A site lined largely with aliphatic and aromatic side chains, with polar groups scattered among them, poses a problem of fit and solvation: a binder has to match its shape while compensating for any polar group it takes out of water. Here that site belongs to carbon monoxide dehydrogenase subunit G from a Chloroflexota bacterium.

Target sequence: MKISGEFTVNAPKQKVWETLNDVEALGSMIPGAKGLREVETDEYTANMDIGIGPIKASFAGNVKIEERDEPNSYTLKVDGNSRHGWMKGTGKVELEEIDAESTLIKADGEIQTGGMIARVGQRMLPGVSKQLMGVFFNNVEKAARKR

The starting design is a helical minibinder of 94 residues: SEEEEEDIALEVEILFIILRFTFLFLGFLGGPMDPKELIRIFFKITLRYFIEQAPSPEEKKRVFSFFEKLAKSSEDGEELMAEVEEVKEEEEEQ

Structure prediction before any mutation:
């Protein structure tokens, strides 16, 4: 599945860059886990468990950041494995300054899936990914403005 | 039925994995977010998906009942119940 978008955030480009590249803060976002563990420079692993009542969803993930050109762009590669299948994502993020207080974020990526995840995901992903994108970019704006 | 609840639970589990992976992927694009807020967002998105797919008022009632049970068995049950009520209000406005 391809994922792309352009988003304007009301924060300076350098602060947006710092927000997106704050790996320590991103690690704190993982409930019930030790966060991201750095394996090598710009490569991390995480075991991620999330549950609500009797529902327990678990996967193991690997994240790699490549082709970093601060404060302009980077490439992100993520893969995850679970008992229900696998997921892999590749994305490029580019930042463009609109003015001193606003930044354009261009994101372009692809997610691939296998196993039961692919069967369920083909049905579900188109509708839910749009909602997630909105949530994430509003969050980036809030976090960058605080810096 | 019990089979219907097990099918919903399995699909909810898989959707949570998809959302968690997508959020991990987008999280490196989108910055930090409170883990409790993530769970609430995932819960609401998943509930809306199942309500949208339900072919009848009877099926929608079963979906709401399932998610109310999930909320009540969670540490953050009151916040999750608030999400259920918000989705019910949205459905009634249609």
């Amino acid at each position: 599945m391809k994922i792309s978008g352009e988003f304007t955030v009301n924060a300076p480009k350098q602060k947006v860059w710092e927000t997106l590249n704050d790996v320590e803060a991103l690690g704190s976002m993982i409930p019930g886990a030790k966060g991201l563990r750095e394996v090598e420079t710009d490569e991390y692993t995480a075991n991620m468990d999330i549950g609500i009542g009797p529902i327990k969803a678990s996967f193991a993930g690997n994240v790699k950041i490549e082709e970093r050109d601060e404060p302009n762009s980077y490439t992100l590669k993520v893969d995850g494995n679970s008992r229900h299948g696998w997921m892999k994502g590749t994305g490029k993020v580019e930042l463009e300054e609109i003015d001193a207080e606003s930044t354009l974020i261009k994101a372009d990526g692809e997610i691939q899936t296998g196993g039961m995840i692919a069967r369920v995901g083909q049905r579900m992903l188109p509708g839910v990914s749009k909602q997630l994108m909105g949530v994430f970019f509003n969050n980036v704006e809030k976090a960058a403005r605080k810096r | 039925s019990e089979e219907e609840e097990e099918d919903i639970a399995l699909e909810v589990e898989i959707l949570f994995i998809i959302l968690r992976f997508t959020f991990l992927f987008l999280g490196f694009l989108g910055g930090p977010m409170d883990p409790k807020e993530l769970i609430r967002i995932f819960f609401k998105i998943t509930l809306r998906y199942f309500i949208e797919q339900a072919p009848s008022p009877e099926e929608k009632k079963r979906v709401f009942s399932f998610f109310e049970k999930l909320a009540k068995s969670s540490e953050d049950g009151e916040e999750l119940m608030a999400e259920v009520e918000e989705v019910k209000e949205e459905e009634e406005e249609q």

All structures are computed, and each mutation's effect is inferred from how a predicted interface is rated, with nothing measured. The parent sequence is always the best design so far.

The variant F23W, M33L, L70V scores level with the starting design. W23 keeps target F136 and trades M29 for L132 and V135, while L33 still meets target N139. The shorter V70 reaches the same target residues as leucine: I52, P54 and I55.

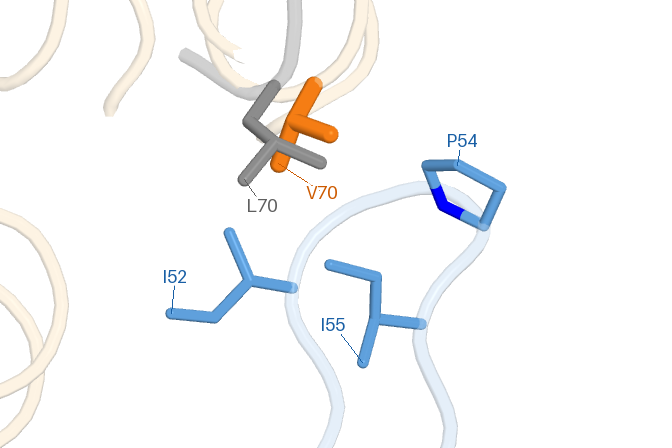
Binder L70V, with the old side chain gray and the new one orange, beside target I52, P54 and I55 in blue. Each close-up shows one of several predicted models, with close polar atoms joined by dashes; the text goes by what most predictions agree on, which may be fewer bonds.

With F21Y, L38F and I39G, predicted binding is weaker. Y21 hydrogen-bonds to the target's strand backbone but gives up packing against F59 and I111. G39 loses target I50 and I52, and F38 finds no stable partner. Lost nonpolar contact may outweigh the new bonds.

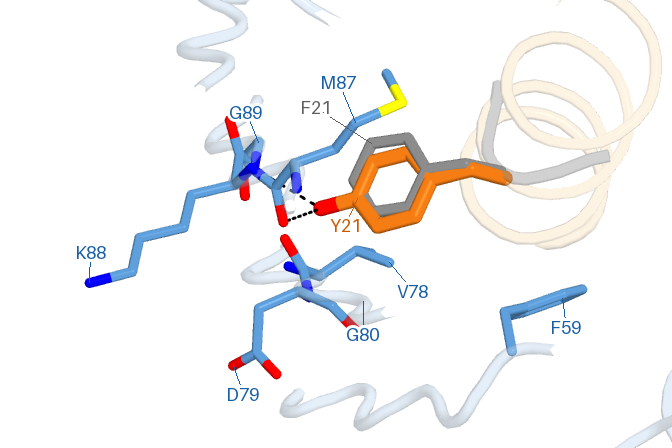
Binder F21Y among target F59, V78, M87, K88 and G89.

L26F, in the first helix, is expected to help. The ring keeps leucine's contacts with target M133 and F136 and also reaches I3 on a strand, which suggests that it fills spare hydrophobic space. This variant becomes the parent sequence.

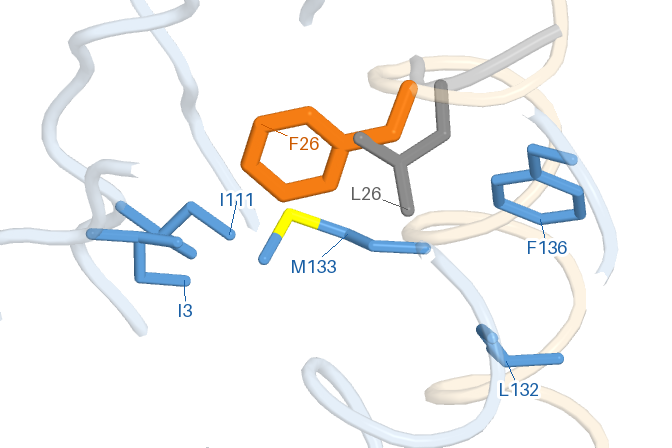
Binder L26F near target I3, M133 and F136.

R20Y, F23V and L80F leave predicted binding unchanged. Y20 adds target I30 to arginine's partners, M48 and F59. V23 still touches target F136 and F80 still touches target I52, so quite different side chains cover much the same surface.

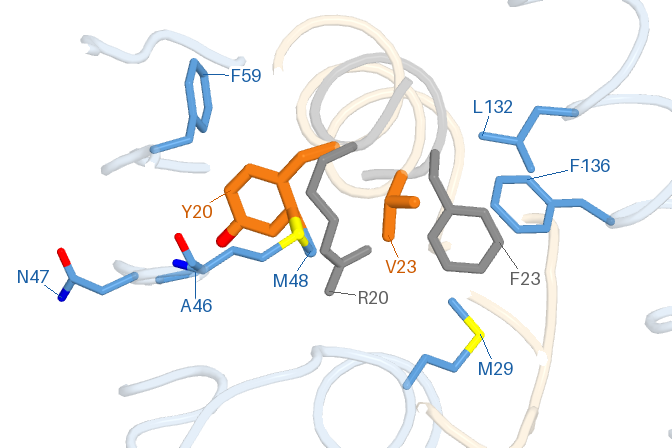
Binder R20Y and F23V with target M29, M48, F59 and F136.

For I17E, the predicted effect is negative. Isoleucine lies against target A57 and S82; glutamate leaves A57 and hydrogen-bonds to S82 and H84, while binder E13 loses its own bond to H84. In this parent sequence, the exchange may not repay the cost of partly burying a charge.

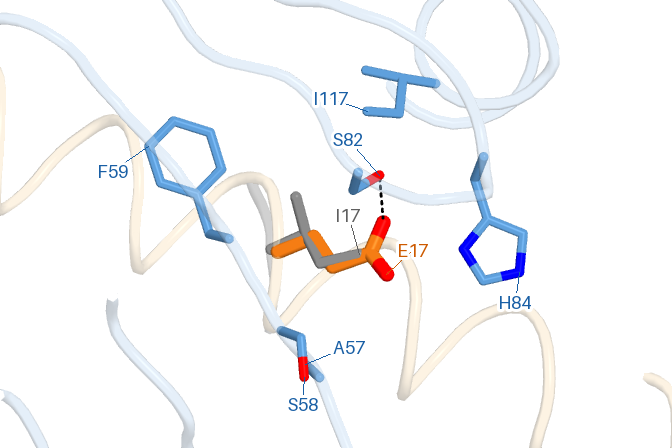
Binder I17E beside target A57, S82 and H84.

L10E scores about the same as the parent sequence. Leucine only grazes target H84, and glutamate rests against it more fully, but this peripheral contact seems to matter little.

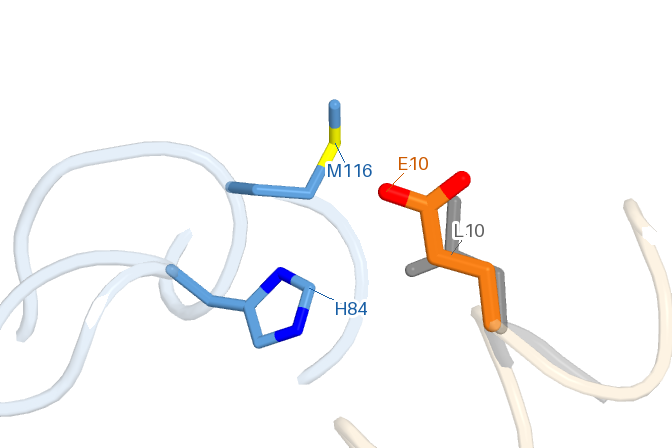
Binder L10E near target H84 and M116.

Combining R20Y, F21V and I41A has a neutral predicted effect. Y20 gains target I30 and a hydrogen bond to the backbone of A46. V21 retains only target F59 and M87 from the ring's broad footprint, and A41 largely withdraws from target V135. Gains and losses may cancel.

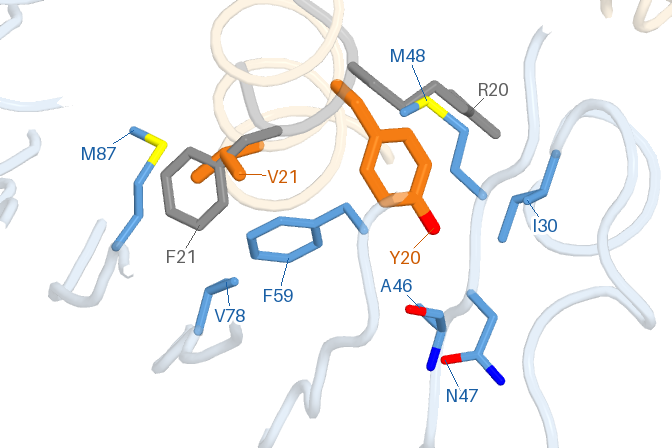
Binder F21V and R20Y with target I30, A46, F59 and M87.

Predicted binding is unchanged by L19M, L29F and P35K. Methionine preserves leucine's contacts with target V128 and L132. In the binder's loop, F29 loses target L20, Y74 and V93, and nearby K35 lets go of target P31, with no evident net penalty.

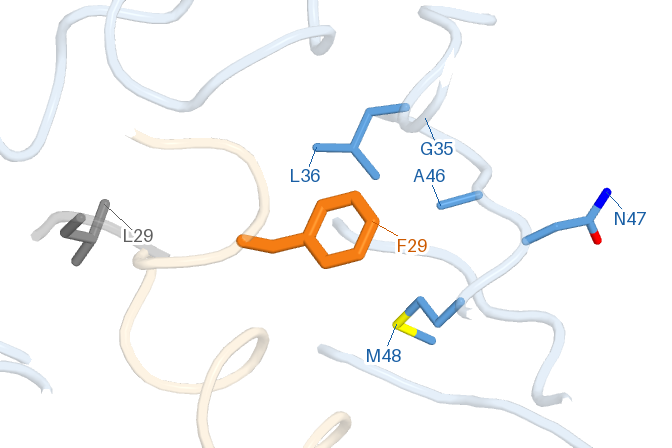
Binder L29F, with the old binder laid onto the new pose, near target L36, A46 and M48.

The variant R20V, L24F, P32Q scores below the parent sequence. V20 adds target I50, F24 spreads to further target residues including I30, L36 and A46, and Q32 loosens proline's contact with target A25. The contacts offer no clear explanation, although crowding by the ring or a more flexible loop is possible.

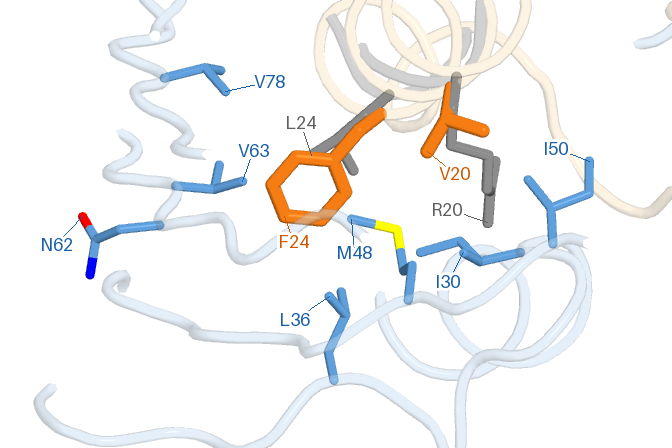
Binder L24F and R20V among target I30, L36, M48, I50 and V63.

I14E is expected to hurt. Isoleucine sits against target H84, M116, I117 and V120, whereas glutamate keeps only H84 and I117. A carboxylate is probably a poor match for this mostly nonpolar patch.

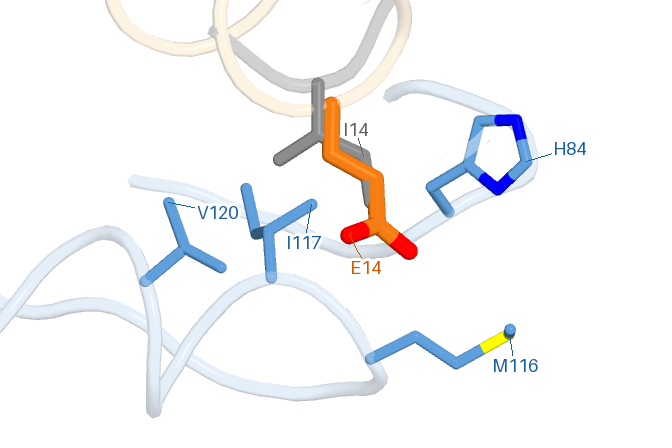
Binder I14E facing target H84, M116, I117 and V120.

Together, I14T, F28Q and F42L reduce predicted binding. T14 loses target H84, Q28 loses target L76, and L42 scarcely reaches target I50. Each mutation removes hydrophobic surface, so any of them could contribute.

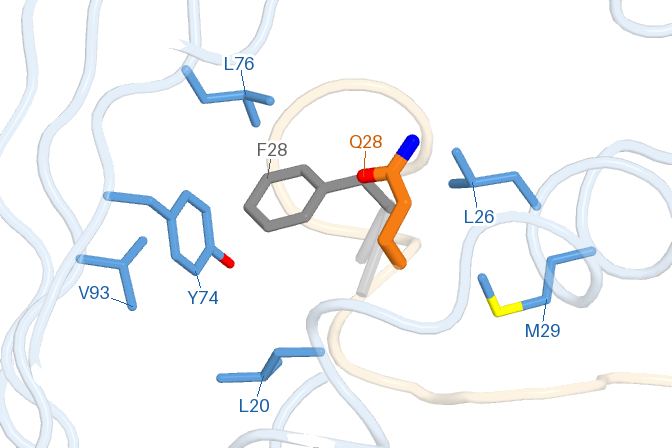
Binder F28Q near target L26, Y74 and L76.

With L19A, predicted binding is weaker. Alanine makes no lasting contact where leucine meets V128 and L132 on a target helix. Since the earlier methionine keeps both contacts in a neutral variant, this position appears to need nonpolar reach more than one exact shape.

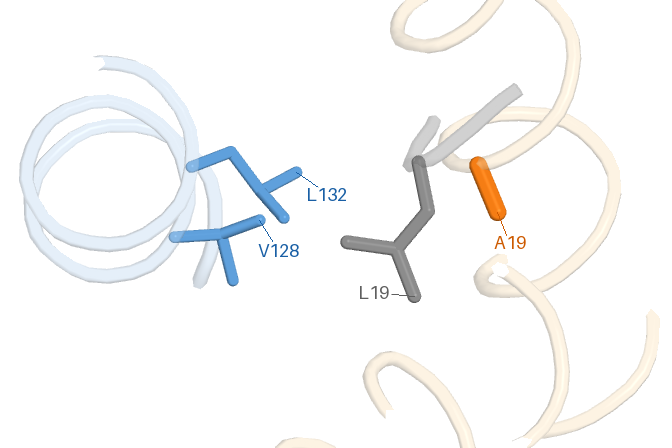
Binder L19A opposite target V128 and L132.

For R20S, I41R and Y49F, the predicted effect is positive. S20 still touches target M48 and F59, R41 keeps target V135, and F49 adds target V128 to M124. Removing a bulky cation from nonpolar surroundings may help, although the variants containing R20Y show no gain, and no single mutation can take the credit. All three enter the parent sequence.

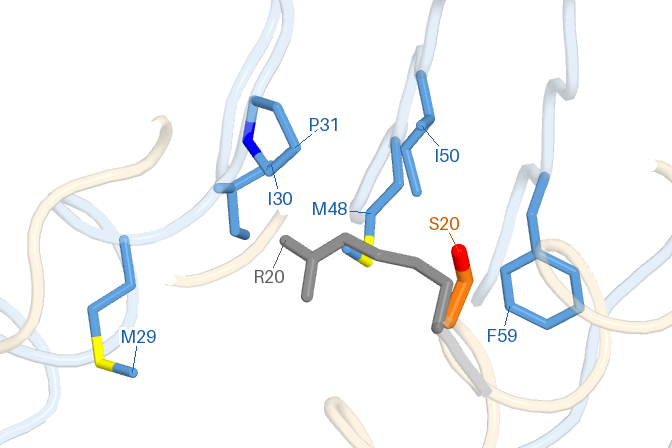
Binder R20S beside target I30, M48, I50 and F59.

The variant F25L, L29R, F49E scores far above the parent sequence and replaces it. L25 stays against target V78, T90, G91 and I111 with less bulk. R29 gives up target V93 and F137 but hydrogen-bonds to the backbone of L20, and E49 adds target G127 to M124 and V128. Elsewhere, binder T22 gains a hydrogen bond to target S129 and binder F26 reaches target A107. The first helix may be seating better, but the mutations' separate shares are unknown.

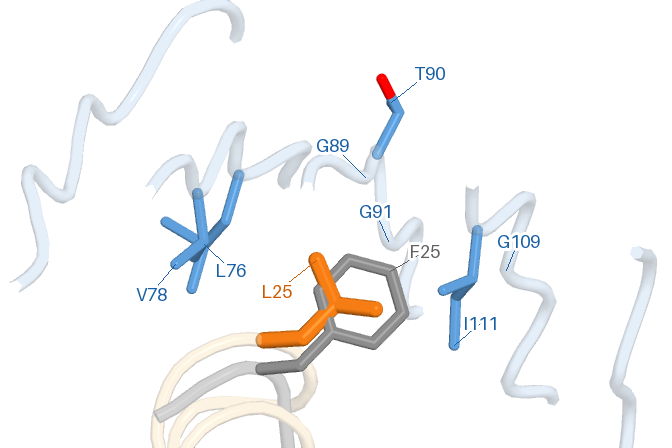
Binder F25L against target V78, T90, G91 and I111.

I17E, P35K and I45V are together expected to neither help nor hurt. E17 again bonds to target S82 and H84 as binder E13 loses its bond. K35 adds target S28, and V45 loses target L132. New hydrogen bonds from the binder's loop to target N21 and N139 may offset the cost seen earlier for I17E alone.

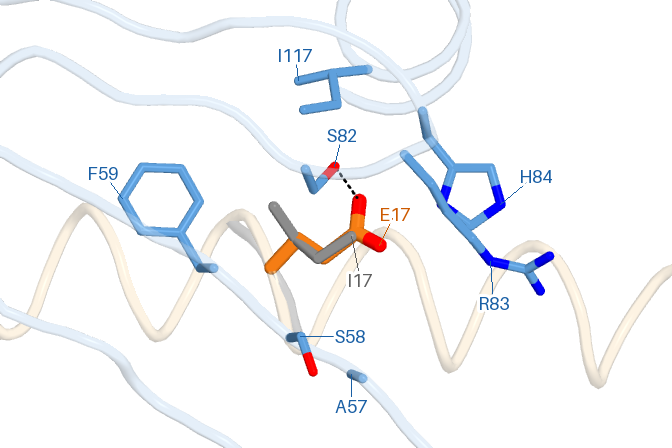
Binder I17E with target F59, S82 and H84.

E13K leaves predicted binding essentially unchanged. Glutamate's salt bridge to target R83 and hydrogen bond to H84 disappear, and lysine rests on target I55 instead. Those polar interactions apparently bring little net benefit, perhaps because water competes for them.

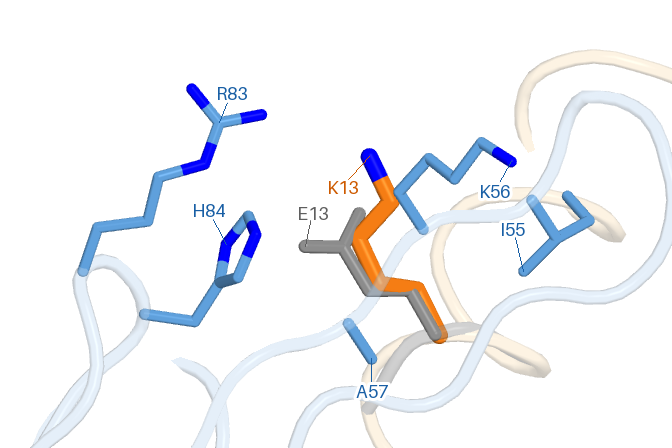
Binder E13K near target I55, R83 and H84.

With E13Y, G31Y and M33I, the design scores on a par with the parent sequence. Y13 lies along target I55, K56, A57 and H84 without glutamate's polar bonds. Y31 meets target F136 and N139 where glycine makes only glancing contacts, and position 33 shifts from target M29 to N139. The extra aromatic surface brings no evident advantage.

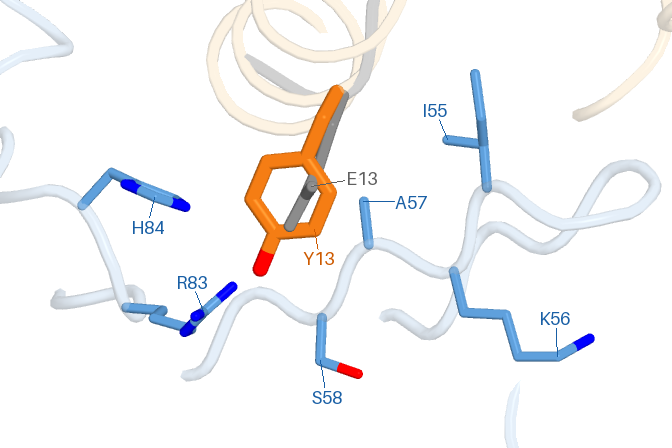
Binder E13Y beside target I55, K56, A57 and H84.

Predicted binding is reduced by L10Y, F21I and R29S. Y10 gains a hydrogen bond to target H84, but I21 loses target I111 and S29 loses arginine's bond to the target L20 backbone. Binder T22 also loses its bond to target S129, and binder F26 its contact with target I3. These losses plausibly outweigh the gain.

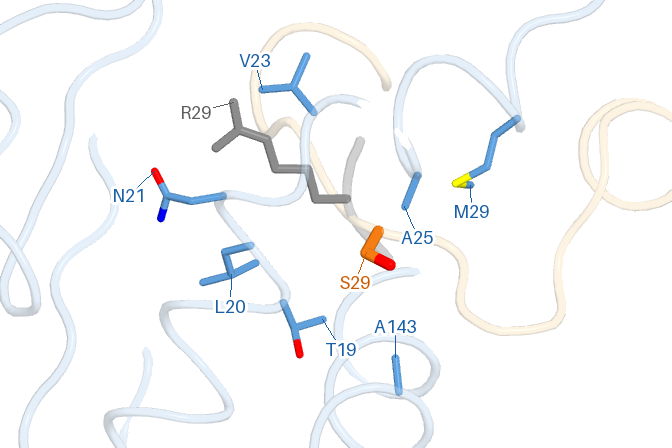
Binder R29S near target T19, L20, A25 and M29.

The best design overall comes from the F25L, L29R, F49E variant. Relative to the start it carries R20S, F25L, L26F, L29R, I41R and Y49E, and it scores far above that design, with a confidently predicted interface.

Final sequence: SEEEEEDIALEVEILFIILSFTFLLFGFRGGPMDPKELIRRFFKITLREFIEQAPSPEEKKRVFSFFEKLAKSSEDGEELMAEVEEVKEEEEEQ

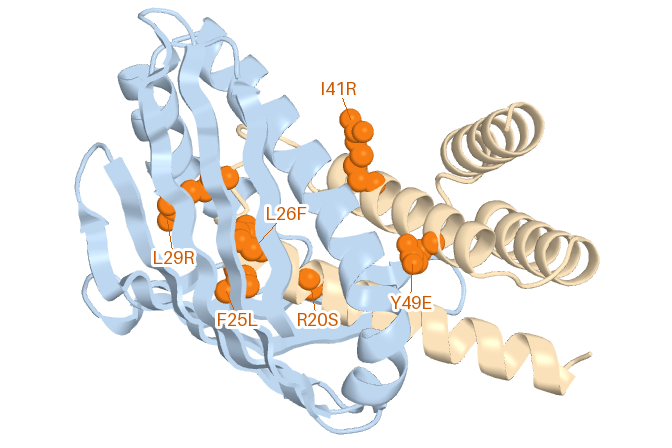
The whole final complex, with the target pale blue, the binder pale orange and the side chains that differ from the start as orange spheres.

The predictions favor a binder whose first helix presents a long, mostly hydrophobic surface to the target's strands and helices. Single mutations give the clearest guidance: a nonpolar side chain at binder position 14 for target M116, I117 and V120, one long enough at 19 to reach target V128 and L132, and phenylalanine at 26 for target I3 and M133. Binder F21 and L24 cover the strands, while I39 and F42 on the second helix cover target I50, though evidence for these comes only from combined mutations.

More bulk is not always favored. The best combination has serine at binder position 20, leucine at 25, an arginine at 29 that bonds to the target backbone, and long charged side chains at 41 and 49 alongside a target helix. Binder positions 10 and 13 tolerate changes of charge. The predictions argue against glutamate at 14, alanine at 19 and, less consistently, glutamate at 17, and they give no reason to trade established nonpolar packing on the first helix for extra hydrogen bonds.